Side-chain changes in a minibinder against a Streptomyces ricin B lectin domain protein

The target was a ricin B lectin domain-containing protein from Streptomyces, and the sequence used may be a single domain of it. The site was a surface of strands and neighboring loops, with both nonpolar side chains and exposed backbone groups.

Target sequence: MAALSAAFLTATPAAHAAHAHANQQGASPVGSFVLANAGQHKVLCADPNSNRATVEPLTANIDPYCLWRQNGSDNQLTMYSPAKRMVLSLSHSKPFSNGEQVFLEPGTGASYQQWHWGHSGGSGLIGLPLLAYDDQDFNLNAHNGYATITRSNQPTRQDQSWSTISVG

Starting binder, 75 residues: DEDDDEKAIAWGKFLENAEILYKLQSKAKRFVRRKFGNSKIGRKLLKLIDKIAKKLLKALHKFFMGDEDYDDDDD

This is the structural model for those sequences.
């Protein structure tokens, strides 16, 4: 109980500080992490039974399919699932539409498998948007148990806001 | 809209505490592995640490998120 308020209070200006620190490290973090969605209160997972990315409840004994590693810089990265041995991916290059599904695919280096951490753009925002590298007018979104992309908003919506949580 | 902001703040606080808990759990499990290796006692202690972590995470979620449903399947 006692540990909590201090971590929140040490955050720099609200939107940048809350989780920007972890997201702005650039190099892949040591160990894997969880990606938590502020709108759905759930975490990004690679569905073991399909090639879809889902959002699921956070658990104490974390499902390996909900662990991720970042490869590359915050400005151009892949999001790798060690358990699935695949990367978070769109199915094609731009143009994109709201609600397009996000998948797990073998990594090829394709631009539609790359992402870009955005900057905080709104007051009270917990987390940062993860933007499609091909078209940063779109970002990762959580809706009805699945990951999709949606057009980026100003300010960023809670369903478009993601935090990295170290687990090891 | 104001309710959404309050829940986002609570979620953030929950996540910060969950991260601390995961780090403590990881450290505890490393200690058990170092001290006891792959012994029967070591395996029992690792399971106990996981059970305690599960109970603590549920308590953290209830404290910050209130009555929001928390569906933690029993790993």
């Amino acid at each position: 109980m006692a540990a909590l308020s201090a971590a929140f209070l040490t955050a720099t200006p609200a939107a940048h500080a809350a989780h920007a620190h972890a997201n702005q490290q650039g190099a892949s973090p040591v160990g894997s992490f969880v990606l938590a969605n502020a709108g759905q209160h759930k975490v990004l997972c690679a569905d073991p039974n399909s090639n879809r990315a889902t959002v699921e409840p956070l658990t104490a004994n974390i499902d390996p399919y909900c662990l991720w590693r970042q490869n590359g810089s915050d400005n151009q990265l892949t999001m790798y699932s060690p358990a699935k041995r695949m990367v978070l991916s769109l199915s094609h290059s731009k143009p994109f539409s709201n609600g397009e599904q996000v998948f797990l695919e073998p990594g090829t280096g394709a631009s539609y498998q790359q992402w870009h951490w955005g900057h905080s753009g709104g007051s009270g925002l917990i987390g940062l948007p993860l933007l499609a590298y091909d078209d940063q007018d779109f970002n990762l979104n959580a809706h009805n148990g699945y990951a999709t992309i949606t057009r980026s908003n100003q300010p960023t919506r809670q369903d478009q806001s993601w935090s990295t949580i170290s687990v090891g | 809209d104001e309710d959404d902001d309050e829940k986002a703040i609570a979620w953030g606080k929950f996540l910060e505490n969950a991260e601390i808990l995961y780090k403590l759990q990881s450290k505890a499990k490393r200690f058990v592995r170092r001290k006891f290796g792959n012994s029967k006692i070591g395996r029992k202690l690792l399971k106990l640490i996981d059970k305690i972590a599960k109970k603590l995470l549920k308590a953290l979620h209830k404290f910050f998120m209130g009555d929001e449903d928390y569906d933690d399947d029993d790993d």

In the starting model, binder helix 1 lay across target A36, A38, H41, L58 and I165. Helix 2 and the acidic loop after it met target H41 and the loop from L58 to N61. All structures and outcomes described here were predicted by a model, and none was measured in an experiment. A script chose the changes, making each set on the best design so far, called the current lead. Changes always refer to binder residues.

1. D4L/E16W/F63I was about as likely to bind as the starting design, by the model. On helix 1, E16 had no steady contact, whereas the larger W16 rested against target H19. D4 had only grazed target Q158, and L4 made a backbone hydrogen bond to it. Position 63, on helix 2, had no lasting contact either way. The binder shifted, the new contacts brought no net gain, and the starting design remained the lead.

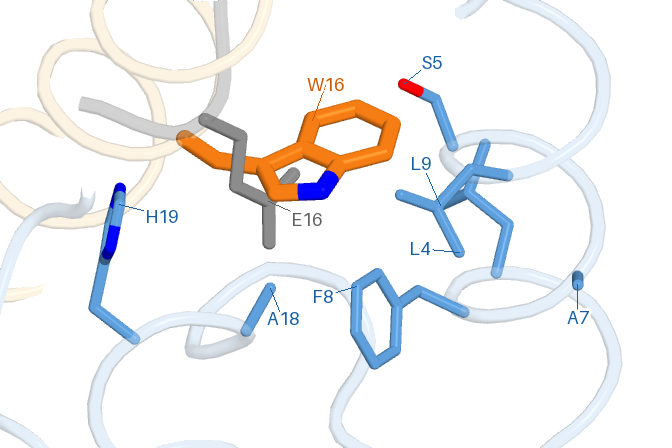
E16W is shown with the old side chain in gray, the new one in orange, and target residues including F8, L9 and H19 in blue. These views use one predicted model apiece and draw its polar contacts as dashes; the text goes by what most predictions agree on, which may be fewer bonds.

2. L57P/F63Y/F64Y was strongly disfavored by the calculation. Binder L57, on helix 2, had packed against target T59 and A60, and proline lost that contact. Positions 63 and 64 had no steady partner before or after. As the pose moved, binder Y22 left target A60 and binder D50 left target N61, although binder K23 and Y70 gained packing. Proline lacks the backbone NH that a helix needs, making it the likeliest cause, but it was not tested alone.

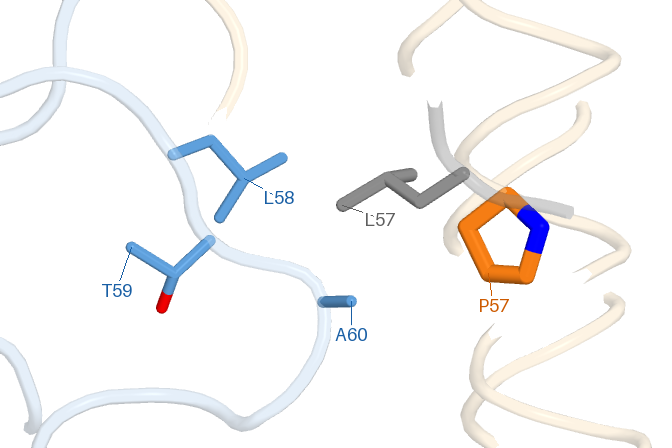
L57P is shown with target L58, T59 and A60.

3. G12A/L56I/D72G was favored by the calculation and became the current lead. On helix 1, G12 had only brushed target I126, and the methyl group of A12 packed against it. Position 56, on helix 2, stayed off the interface. In the binder's loop, G72 gave up the packing of D72 on target T59 and just skimmed P57 to T59. The pose also shifted. Alanine may have helped by filling a small gap and steadying the helix, but its share could not be separated from the others. All three changes were carried forward.

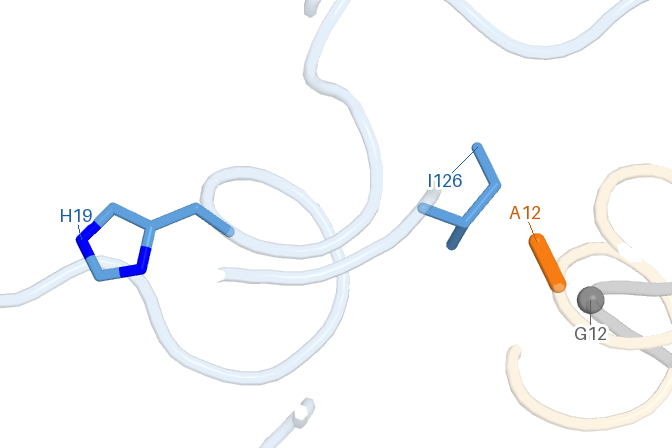
G12A is shown with target H19 and I126.

4. D4Q/I9M/G72W came out level with the current lead in the calculation. On helix 1, M9 packed against target L125, where I9 had only grazed target I126, and Q4 kept the backbone hydrogen bond to target Q158. Despite its size, W72 hardly reached target L58. The binder moved, gaining some contacts while losing others, including that of its K7 with target H41. The changes were not kept.

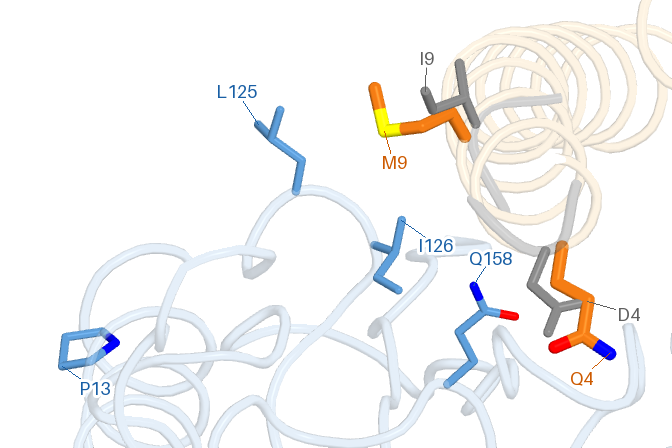
I9M and D4Q are shown with target P13, L125, I126 and Q158.

5. D4H left the modelled likelihood of binding about the same. Near the start of helix 1, histidine made the same backbone hydrogen bond to target Q158 as aspartate. A main-chain bond needs no particular side chain, which probably explains why leucine and glutamine had also supported it.

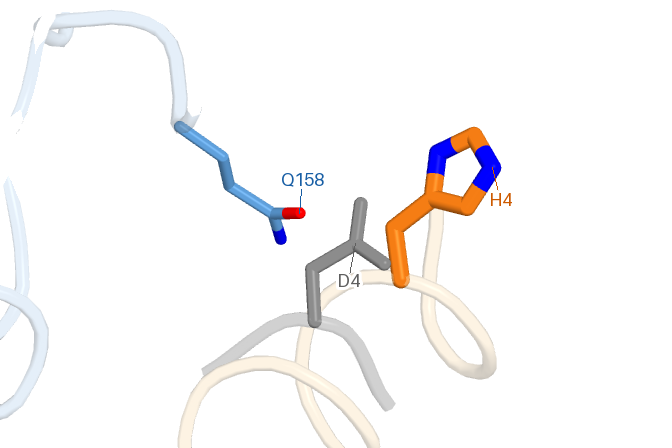
D4H is shown with target Q158.

6. The calculation had no preference between F63M and the current lead. The flexible methionine on helix 2 reached target L9, whereas phenylalanine had no steady partner. Binder E16 and N17 also came against target A15 and F8, respectively. All of these contacts involved the target's N-terminal stretch, suggesting that packing there was worth little.

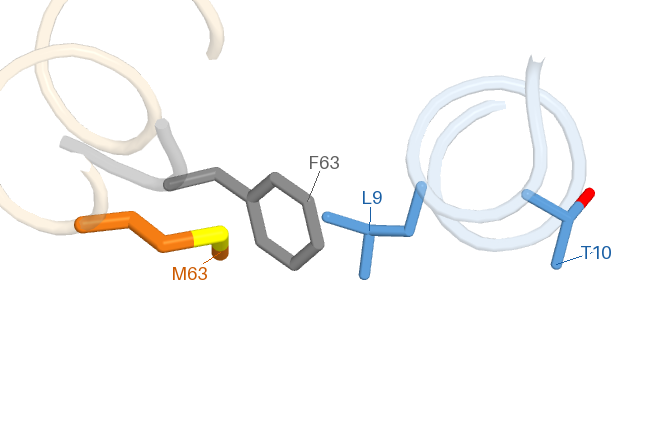
F63M is shown with target L9 and T10.

7. With I20T, the binder was neither more nor less likely to bind, by the model. Neither residue at this helix 1 position held a steady target contact, although the pose shifted. The smaller, more polar threonine apparently removed nothing on which the interface depended.

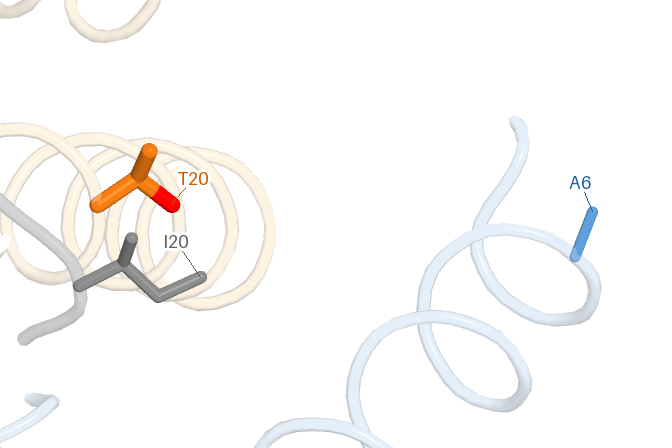
I20T is shown with target A6.

8. A12D/E16Q/N17H, all on helix 1, was neither favored nor disfavored by the calculation. D12 kept the packing of A12 against target I126 and added packing and a hydrogen bond with target H16. Positions 16 and 17 remained without steady partners, and binder D4 lost its backbone bond to target Q158. Position 12 thus seemed to have room for a small charged residue, but A12 stayed in the lead.

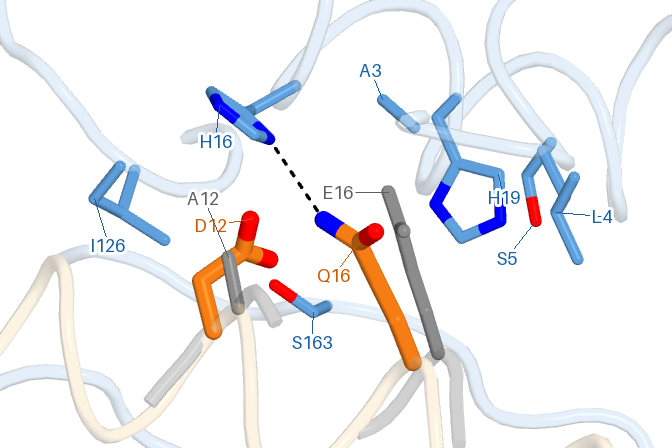
A12D and E16Q are shown with target residues including H16, H19, I126 and S163.

9. K13Q/N17M/F63I roughly tied with the current lead, by the model. On helix 1, Q13 lost the faint contact of K13 with target L9, while M17 picked up an equally faint one with target F8. Position 63 had no steady contact as either residue. Trading such marginal contacts plausibly left the main interface as it was.

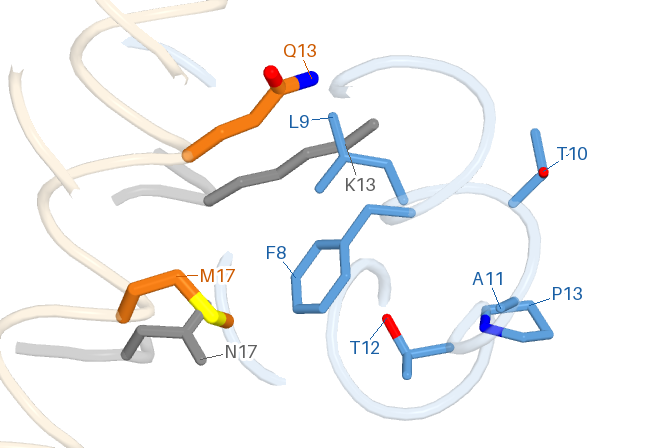
K13Q and N17M are shown with target F8 through P13.

10. F14V/A18K/E68S was far less likely to bind, by the model. In the lead, binder F14 lay against target L58, A18 grazed the same leucine from the next turn of helix 1, and loop residue E68 packed and hydrogen-bonded with target H41. The variant could not be placed reliably, so its contacts were unknown. Shrinking F14 may have uncovered the leucine, lysine may have crowded it with a charged group, and serine may have fallen short of the histidine. No single change could be assigned the loss.

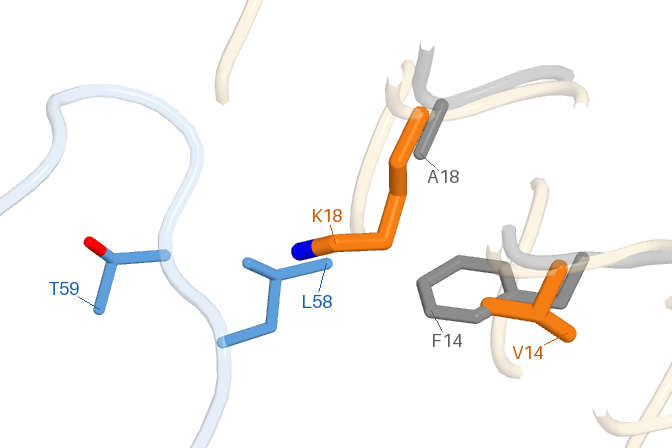
A18K and F14V are shown with target L58 and T59, with the variant laid onto the earlier design's pose.

11. D5N/A8G/L57F made little difference to the calculation. On helix 1, N5 lost the hydrogen bond of D5 to target Q158, and G8 lost the packing of A8 on that residue. On helix 2, F57 kept leucine's contacts with target T59 and A60 and extended to L58. Gains and losses may have cancelled. Together with design 2, this suggested that position 57 could take a larger nonpolar residue provided it suited a helix.

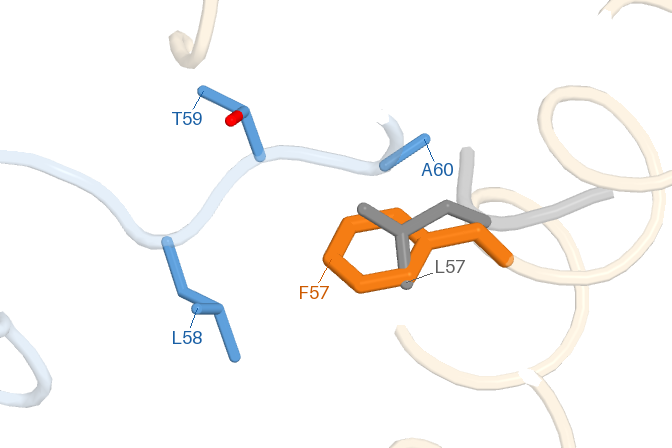
L57F is shown with target L58, T59 and A60.

12. E19D was disfavored by the calculation. From helix 1, glutamate had packed against target I165 and S166 and hydrogen-bonded to the backbone of S166. Aspartate kept only the I165 contact, and the pose shifted. The charge was unchanged and the side chain just one methylene shorter, so reach appeared to be what mattered. E19 was retained.

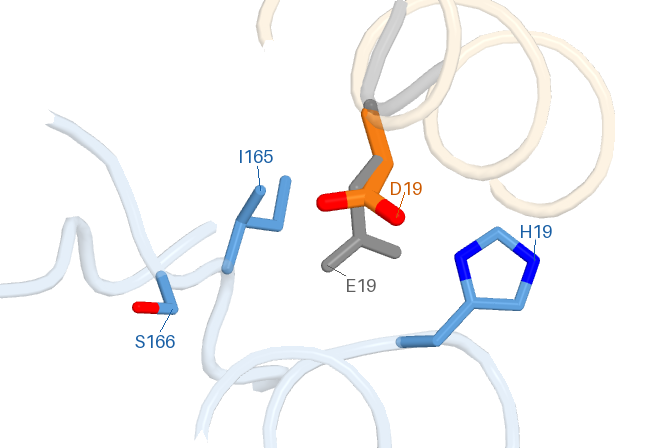
E19D is shown with target H19, I165 and S166, with the old binder laid onto the new pose.

13. By the model, K13Y/E16V/D73F was about as likely to bind as the current lead. Y13 rested on target T10 in place of lysine's slight contact with target L9, and position 16 still had no steady partner. In the binder's loop, D73 had packed on target T59 and hydrogen-bonded to the backbone of A60, and F73 did neither. Binder Q25 also lost its bond to target N61. These losses were either cheap or offset by new packing, such as binder I9 against target L125.

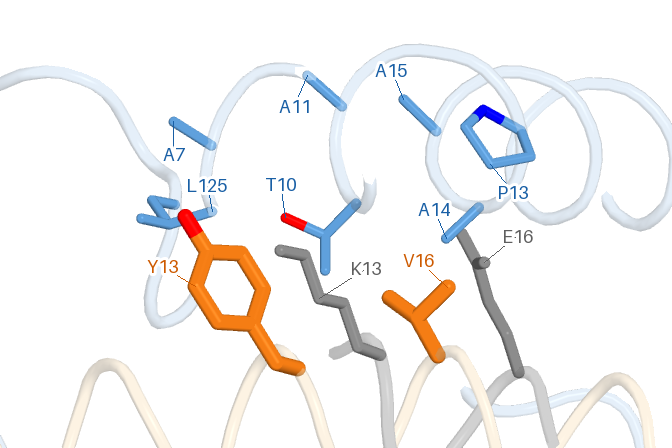
K13Y and E16V are shown with target residues including T10, A11, A15 and L125.

14. K13M/Y22F/S26A, all on helix 1, drew no clear preference from the calculation. F22 lost tyrosine's hydrogen bond to the backbone of target T59 but kept its packing against target L58, A60, I62, I165 and V167. M13 reached target H16, and A26 settled against target G168, which serine had only brushed. The ring at position 22 seemed to matter more than its hydroxyl in this nonpolar patch, though the other changes could have masked a cost.

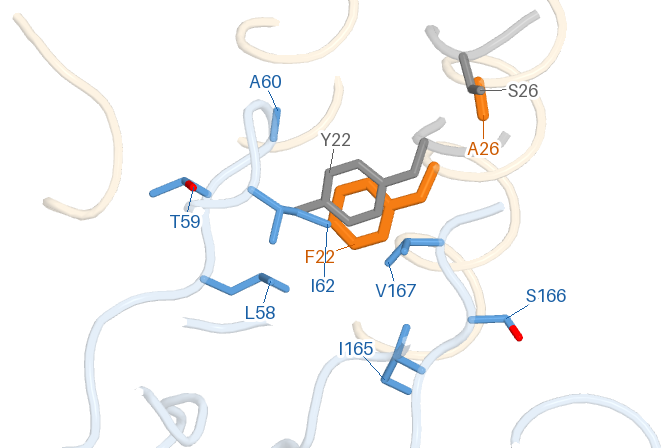
Y22F and S26A are shown with target residues including L58, T59, I62, I165 and V167.

15. E16N left the predicted chance of binding essentially unchanged. Asparagine lightly touched target A15 and H19, where glutamate had held no steady contact. Packing on target I126 passed from binder A12 to A8. Tryptophan, glutamine and valine at position 16 had also appeared in level designs, so this helix 1 position seemed permissive.

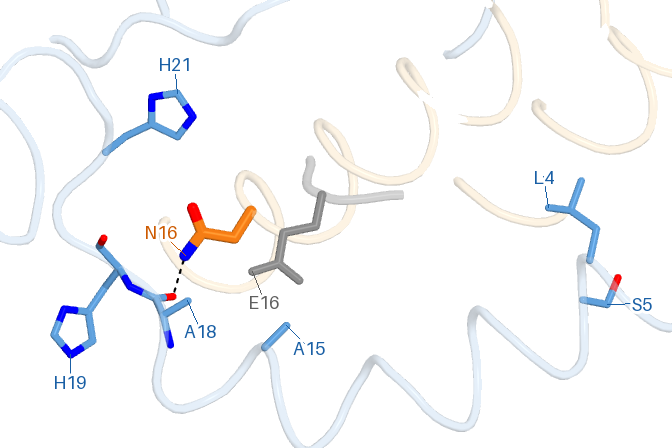
E16N is shown with target residues including A15, A18, H19 and H21.

16. Q25K was more likely to bind, by the model, and was carried forward as the current lead. On helix 1, glutamine had hydrogen-bonded to target N61. Lysine kept a bond to N61 and added one to the backbone of target A60, while binder D50 gained a backbone hydrogen bond to target N61. The longer side chain and its ammonium group probably reached a backbone carbonyl that glutamine did not, securing this target loop against the binder. Because it was made alone, this change accounted for the gain.

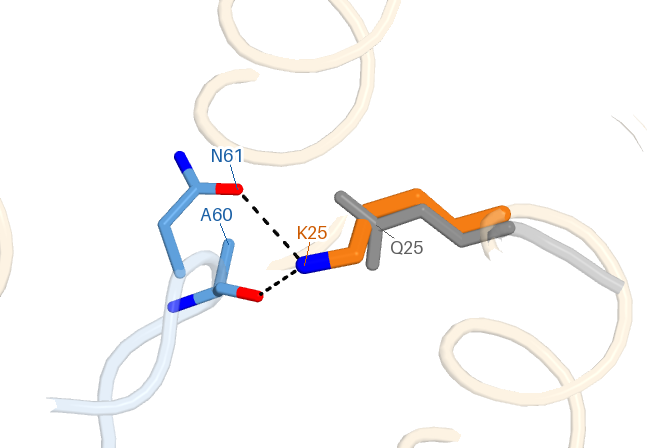
Q25K is shown with target A60 and N61.

17. The calculation strongly disfavored W11Q. On helix 1, tryptophan had covered target A36, A38, H41 and K42 and hydrogen-bonded to the backbone of N37. Glutamine kept that bond, still touched A38 and H41, and added a hydrogen bond to H41, but it lost A36 and K42. The pose shifted, and binder E68 lost both its packing and its bond with target H41. Hydrogen bonding apparently could not replace the broad indole surface, which may also have held the neighboring contacts in register.

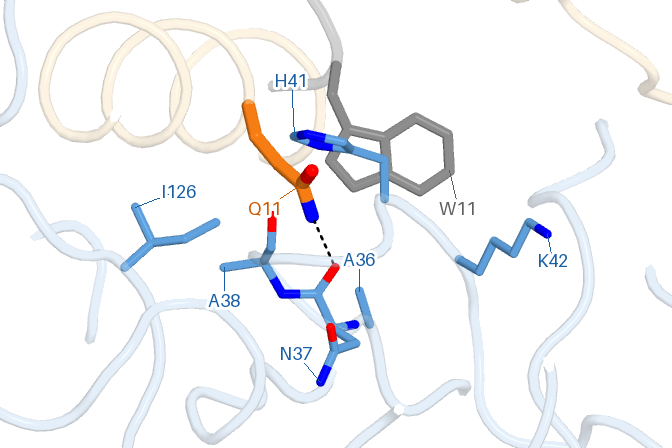
W11Q is shown with target A36, N37, A38, H41, K42 and I126.

18. W11Q/E19L/E68Q was much less likely to bind than the current lead, by the model. In the lead, binder W11 covered the patch around target A38, E19 bonded to the backbone of target S166, and E68 engaged target H41. No dependable pose emerged for the variant, so new contacts could not be read. W11Q alone had already caused a large drop. Leucine could not make glutamate's side-chain hydrogen bond, but any added cost of E19L or E68Q was unresolved.

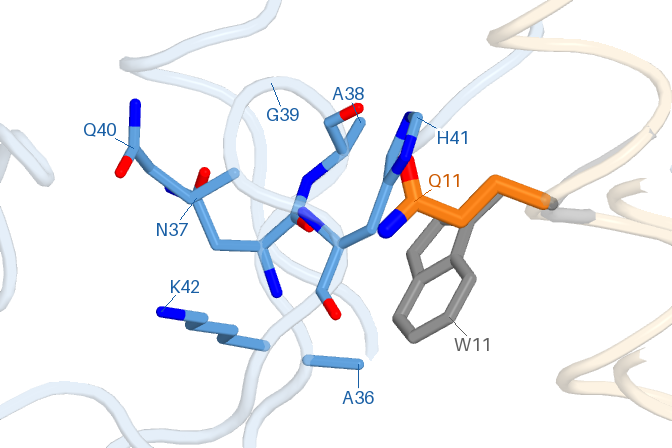
W11Q is shown with target A36 through K42, with the variant laid onto the earlier design's pose.

The best design overall was design 16, which carried G12A/Q25K/L56I/D72G relative to the start. By the model, it was far more likely to bind than the starting design, and its interface was predicted with confidence.

Final binder sequence: DEDDDEKAIAWAKFLENAEILYKLKSKAKRFVRRKFGNSKIGRKLLKLIDKIAKKILKALHKFFMGDEDYDGDDD

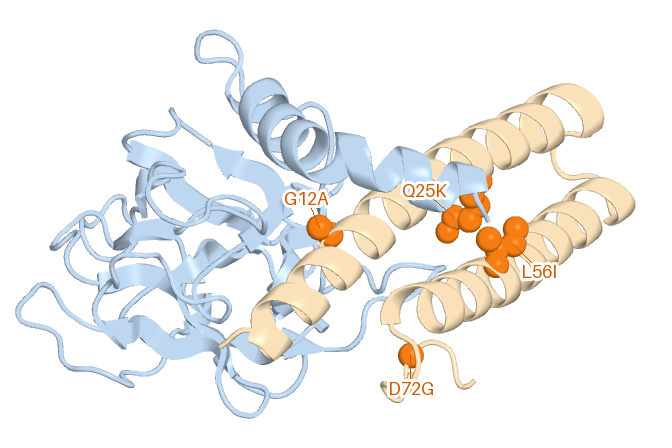
The whole final complex is shown with the target in pale blue, the binder in pale orange, and side chains that differ from the start as orange spheres.

Against this target, the predictions favored a binder anchored along one face of helix 1. Position 11 called for a broad aromatic side chain, with tryptophan covering target A36, A38, H41 and K42. Position 19 did better with glutamate, long enough to reach the backbone of target S166, and position 25 with lysine, which bonded to target A60 and N61. Single changes supported each of these preferences.

The evidence from combined changes was less direct. It pointed toward an aromatic ring at binder position 22 in the nonpolar patch around target I62 and I165, a small side chain at 12 beside target I126, and leucine or phenylalanine at 57 against target T59 and A60. It also favored keeping binder F14 and A18 near target L58, and binder E68 at target H41.

The predictions argued against replacing the indole at position 11 with a smaller polar group, shortening the acid at 19, and probably placing proline in helix 2. Varying binder positions 4, 13, 16, 17, 20 and 63, or adding contacts with the target's N-terminal stretch, brought no evident gain. What the model favored was intact aromatic packing, flanked by polar side chains long enough to reach the exposed backbone of the target's loops.